# Reshaping a minibinder against an HxlR-family transcriptional regulator

The target, an HxlR-family regulator from the Terrabacteria group: MSKIIGSTPALALLPPEAFQQGCPTRAILEEVTNRWSPLILAALLGEPLRFSALNTKVQGISQKMLSQNLKVLVRSGLVERSVASTIPPQVTYTLTASGTELATMMCGLIHWMGGRTEQFRAAHERYDADSNQFDLGSGHSAQEGAMA

The starting binder, a 93-residue helical miniprotein: DDDEDDEEGTEEERRMFRELAEEMVEPFRRRFGLSEREQRRARRIMRRKLARGDMAYFDRWDTDPEALLAFMAAMMDERNFRRAEREIRRRFR

Predicted starting complex, target first:
């Protein structure tokens, strides 16, 4: 059948400059993989939301950070901001088509992590235990016995 | 403009707040016939809240008629406000 590049077909999808500074793809990556953007995008995947509903749903984000992140996402064409012609006016945030595609991928990433929380916890505990044993073995306890 | 912004002070952020405030004032202008002075006052109040990140101020208008009326009283001339107040109170009955 087709000649498939070994076990790295995902790597072949990257632009050749993906690991270089100044790559345009990295600039986009930086905009959408900060601490908050994946969660904001995922939250909007369920339904359009008011600012306060977003702020409640994405726990821990400040209003200032939410406002800043939404501005970037709107400027990038991933989120649309609309103002309803009602009294009072209502501001609502909605994913664009591109935003929906990206939010879906972000949900997949978060899902992958969610299925592995115990694995990560155990790995951290193993590393922390080894580091304590390494510190004891690296010589600080020997200093009490050595006068040289 | 370059050093006047206390918070994150960018000209881009100020432009964003002006644009949003203009969009939010338009329904009030159309419904209640706001004068240019009333519109300027409304935009000024809104931009101040936006600059402080106080988006909850706007979201409260849906469920708290006294919060909405307080904003309208602050930006409308008294004659215009009295007409608008009667409409708002009727809607929330």

The site includes the target's helical residues F51, S52 and Q63, the basic side chains R50, K71, R75 and R81, and a loop from S85 to P89 flanked by strand residues V83 and V91. The binder meets it mainly with helices 1 and 3. All structures and binding outcomes here are computed, not measured. Each variant is compared with the parent sequence, meaning the best design up to that point.

## 1. Positions 32, 68 and 91

The first variant swaps F to A at position 32, L to M at 68 and R to H at 91. All three old residues touch the target loop: F32 rests on I87, L68 on P88, and R91 hydrogen-bonds to the I87 backbone.

The model indicates impaired binding, so the parent stays. M68 reaches target I87 and P88, but A32 and H91 make no steady contact. The shorter side chains probably loosen the hold on the loop.

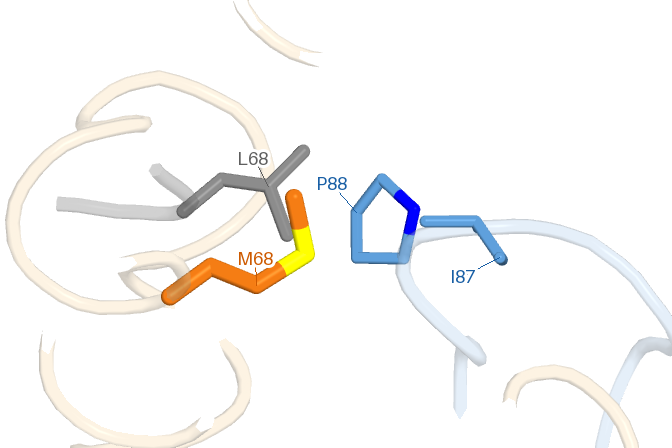
L to M at position 68 beside target I87 and P88, with the old side chain gray, the new one orange and target residues blue. In every panel, a dashed line is a polar contact in that particular model; the description keeps to bonds found in a majority of the models.

## 2. Positions 24 and 56

The swaps are M to L at position 24, which packs against target V91, and A to Q at 56, which only grazes target Q63.

The predicted outcome is a gain of affinity, and both swaps carry forward. L24 shifts to target P89. Q56 lies against target F51, S52 and Q63 and hydrogen-bonds to N55, plausibly filling space that alanine leaves empty, although neither swap is tested alone.

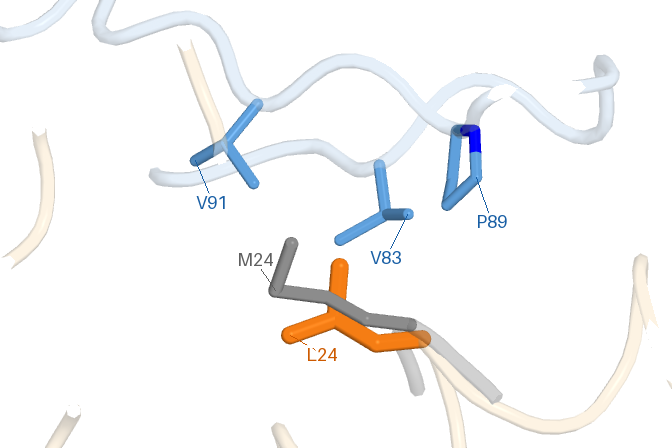
M to L at position 24, with target V83, P89 and V91.

## 3. Position 16

This variant changes M to Q at position 16, where methionine leans on target K71.

It is predicted to bind just like the parent, which is kept. Q16 only brushes target V74 and R81, suggesting that the methionine contact contributes little.

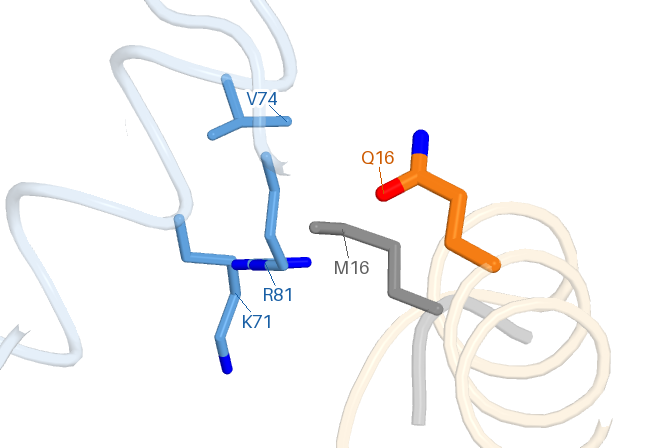
M to Q at position 16, with target K71, V74 and R81.

## 4. Positions 27, 28 and 53

The swaps are P to L at position 27, F to I at 28 and G to N at 53. P27 sits on target S85 and F28 on I87 and P89, while G53 skims F51, Q63 and S67.

Predicted binding drops sharply, and the parent stands. The model cannot place this variant reliably, so its contacts offer no explanation. Replacing proline or glycine can alter backbone shape, and isoleucine lacks phenylalanine's flat ring; any of these could matter.

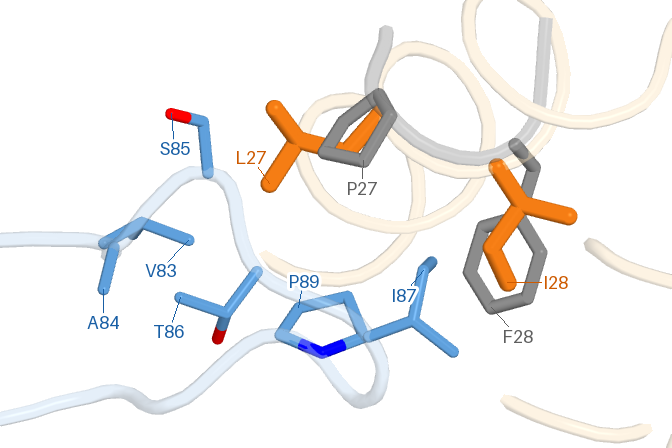
P to L at position 27 and F to I at 28, with target S85, I87 and P89.

## 5. Positions 13, 24 and 50

Here the swaps are E to D at position 13, L back to M at 24, and L to M at 50. E13 is now barely in reach of target K71, L24 packs on target P89, and L50 has no steady contact.

The binder ends up stronger in the prediction and becomes the parent. D13 forms a salt bridge with target K71, M24 spans V83, P89 and V91, and M50 grazes S67. Charge pairing and broader hydrophobic packing may both help. Since opposite swaps at 24 each accompany a gain, neither residue is established as better.

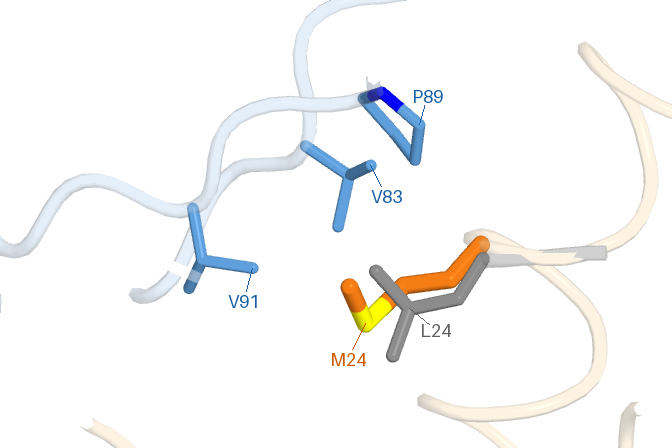
L to M at position 24, with target V83, P89 and V91.

## 6. Positions 12 and 55

Next come E to W at position 12, which lies against target R75, and M to Y at 55, which lies against target F51.

The variant is modelled as about equal to the parent and is not adopted. The rings keep those contacts, with W12 adding target K71 and Y55 adding S67. Touching more surface evidently need not bring a net gain.

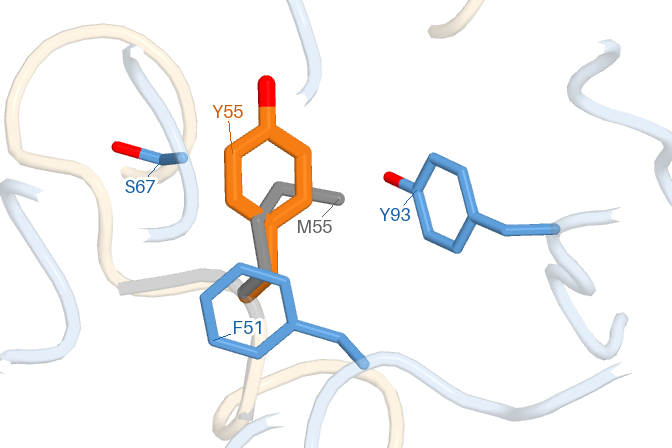
M to Y at position 55, with target F51, S67 and Y93.

## 7. Positions 4 and 31

The swaps are E to D at position 4, in a loop with no steady target contact, and R to K at 31, which packs on target I87.

The model shows essentially unaltered binding, leaving the parent in place. D4 stays clear and K31 still meets I87, probably because lysine and arginine offer similar hydrocarbon stems.

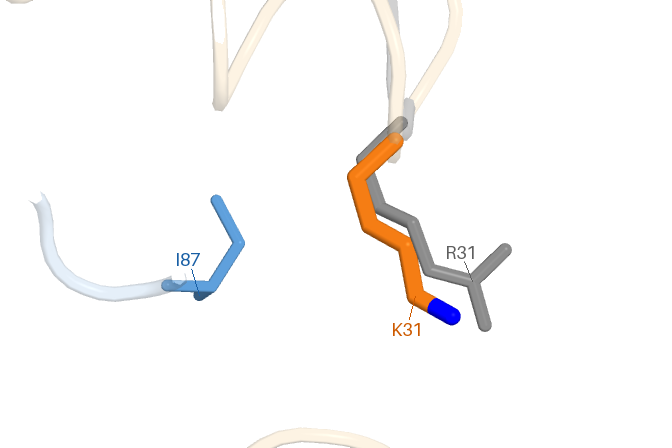
R to K at position 31, with target I87.

## 8. Positions 59 and 91

This variant swaps D to L at position 59 and R to K at 91. D59 forms a salt bridge with target R50 and hydrogen-bonds to the S52 side chain and the backbone of F51 and S52. R91 bonds to the target's I87 backbone.

The prediction is a large loss of affinity, and both swaps are dropped. K91 keeps its bond. L59 packs on target F51 and S52 but cannot supply the polar interactions, and the binder's Q56 loses its packing too. That points to position 59 as the likelier cause.

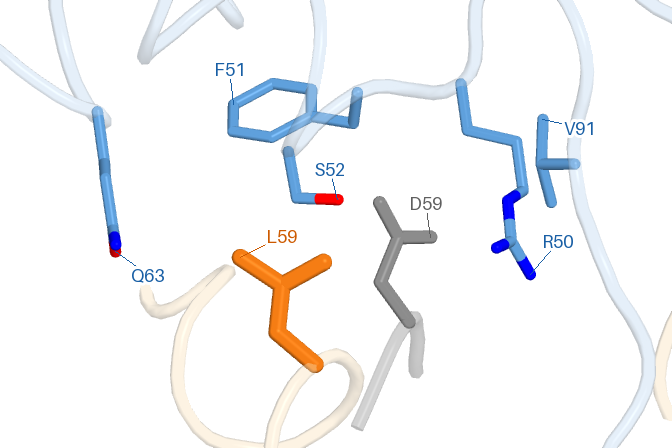
D to L at position 59, with target R50, F51 and S52.

## 9. Positions 16 and 55

The swaps are M to D at position 16, currently against target K71 and R75, and M to L at 55, against target F51.

This variant is expected to bind about as tightly as the parent, which remains. D16 keeps touching K71 and forms a salt bridge with target R81, while L55 still covers F51. Both positions appear tolerant.

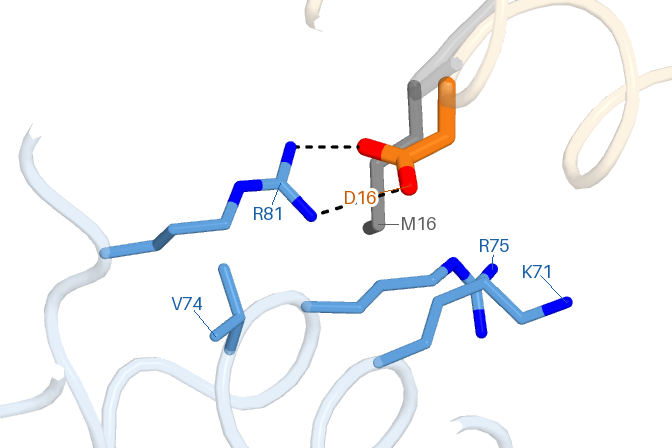
M to D at position 16, with target K71, R75 and R81.

## 10. Positions 16, 53 and 61

The swaps are M to F at position 16, G to E at 53 and W to L at 61. M16 touches target K71 and R75, G53 skims the surface around Q63, and W61 covers P88 and P89.

Computed binding goes down, so the parent is retained. F16 packs on target K71, V74 and R81, E53 grazes only Q63, and L61 loses P89. Aromatic rings pack well against prolines, making the missing tryptophan a reasonable suspect, though the lost glycine may also count.

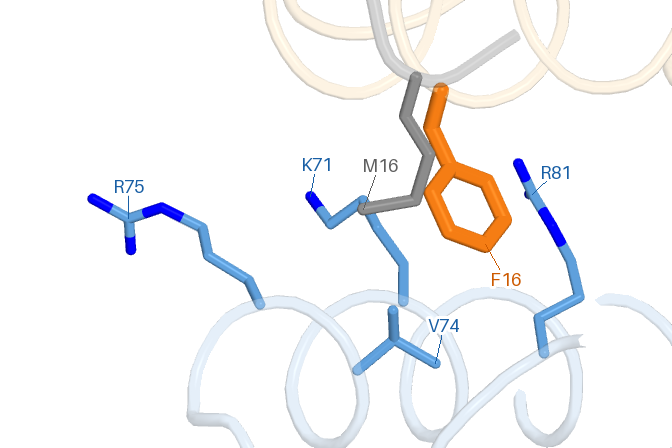
M to F at position 16, with target K71, V74 and R81.

## 11. Position 17

The single swap is F to D at position 17, whose ring rests on target K71.

The binder comes out stronger in the model, and this becomes the parent. D17 forms a salt bridge with K71, and the binder's E12 gains one with target R75. The gain belongs to this swap, and suggests that this basic patch prefers a carboxylate to a hydrophobic ring here.

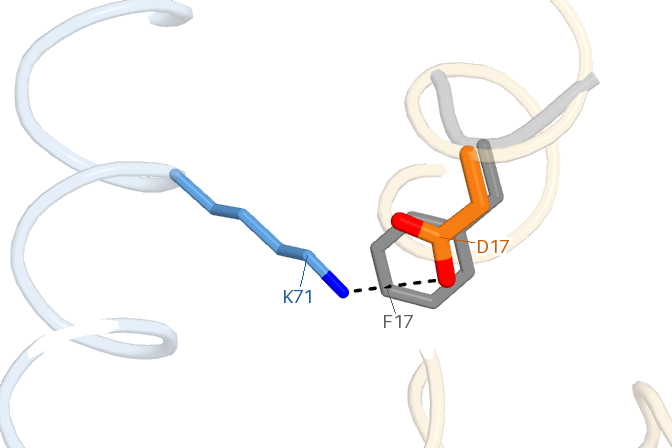
F to D at position 17, with target K71.

## 12. Positions 13, 16 and 20

The swaps are D to R at position 13, M to D at 16 and L to Y at 20. D13 touches target K71, M16 touches K71, V74 and R81, and L20 packs on R81.

This is predicted to be a far worse binder than the parent, which stays. R13 loses steady contact, D16 pairs with target R81, and Y20 spreads across R81, V83 and V91. Variant 9 tolerates D16, so suspicion falls on a positive charge near K71 or on the bulk of tyrosine.

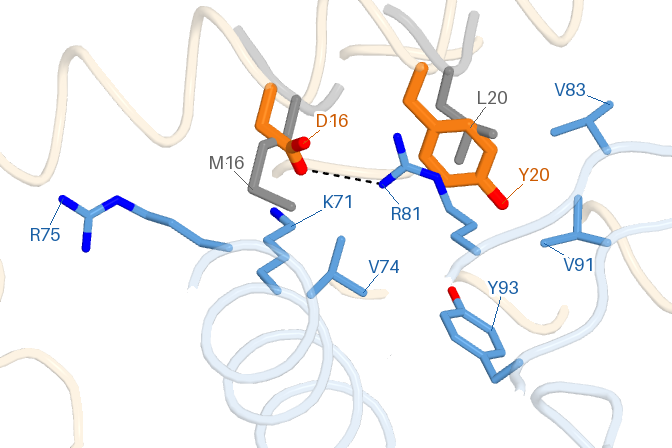
L to Y at position 20 and M to D at 16, with target K71, R81, V83 and V91.

## 13. Position 56

This variant changes Q to I at position 56, where glutamine packs on target F51, S52 and Q63.

Modelled binding is about unchanged, and glutamine is kept. I56 touches the same residues, suggesting that filling this space matters more than hydrogen bonding.

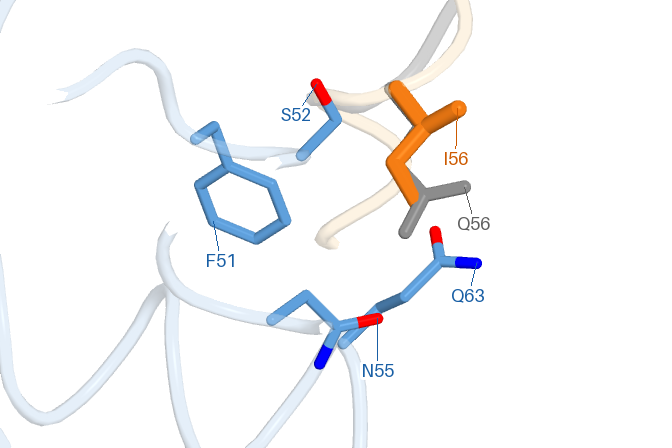
Q to I at position 56, with target F51, S52, N55 and Q63.

## 14. Positions 31 and 52

Both position 31 and position 52 change from R to Y. R31 packs on target I87, and R52 hardly reaches target K64.

No real change in affinity is predicted, and the parent stands. Each tyrosine reproduces the old contact, so neither positive charge seems necessary.

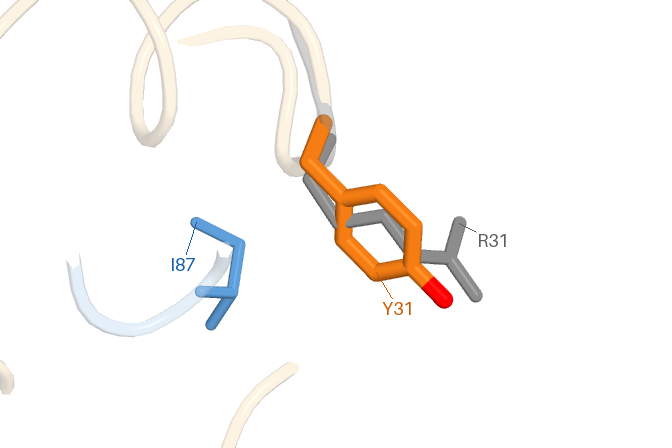
R to Y at position 31, with target I87.

## 15. Positions 51, 59 and 68

The swaps are A to R at position 51, D to N at 59 and L to R at 68. A51 grazes target K64, D59 bonds with target R50, F51 and S52, and L68 rests on target P88.

The variant is predicted to bind much more loosely and is set aside. R51 makes no steady contact, while R68 still touches P88. N59 merely packs on target S52, without the salt bridge or hydrogen bonds, and the binder's R91 releases the I87 backbone. As in variant 8, the missing carboxylate is a likely cause, though arginines added near a basic surface could contribute.

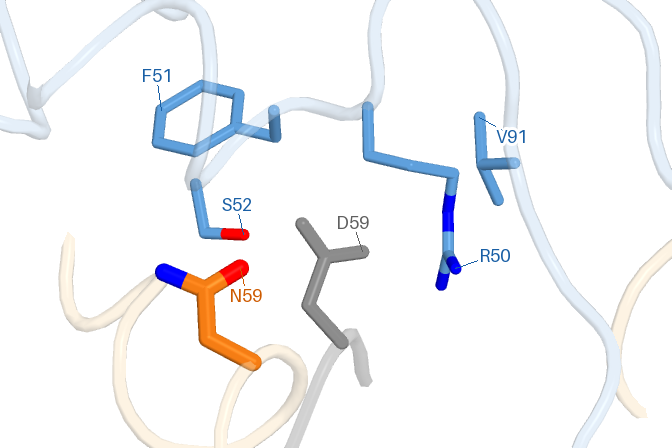
D to N at position 59, with target R50, F51 and S52.

## The resulting design

The best design overall is variant 11: DDDEDDEEGTEEDRRMDRELAEEMVEPFRRRFGLSEREQRRARRIMRRKMARGDMQYFDRWDTDPEALLAFMAAMMDERNFRRAEREIRRRFR

It differs from the start by E to D at position 13, F to D at 17, L to M at 50 and A to Q at 56. Its predicted binding is far better than the start's, with a confidently modelled interface.

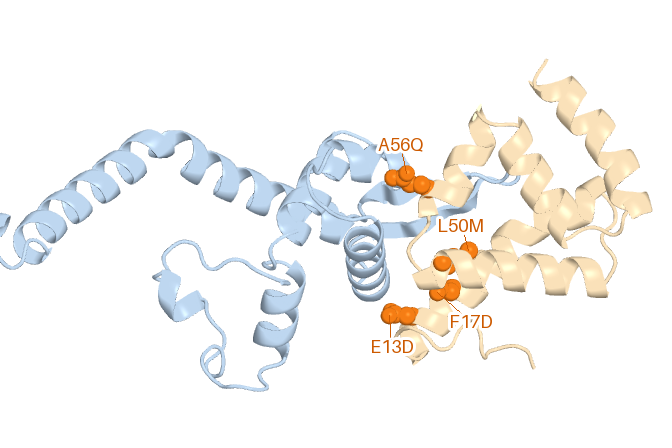
The final complex, with the target pale blue, the binder pale orange and side chains that differ from the start as orange spheres.

## What the target wants

The predictions favor acidic binder residues opposite the target's basic ones: D17 and D13 at K71, and D59 at R50, where D62 also pairs. They also favor covering the target loop, with F28 and F32 on I87, W61 on P88 and P89, and a hydrogen-bond donor at 91. Methionine at 24 fits target V83, P89 and V91, and glutamine or isoleucine at 56 fills the space by target F51. Binder positions 16, 31 and 55 accept varied side chains.

The predictions argue against removing the charge at 59, adding arginine near target K71 or K64, shrinking the loop-facing aromatics, or replacing P27 and G53. These warnings come from combined swaps, so individual blame remains an inference.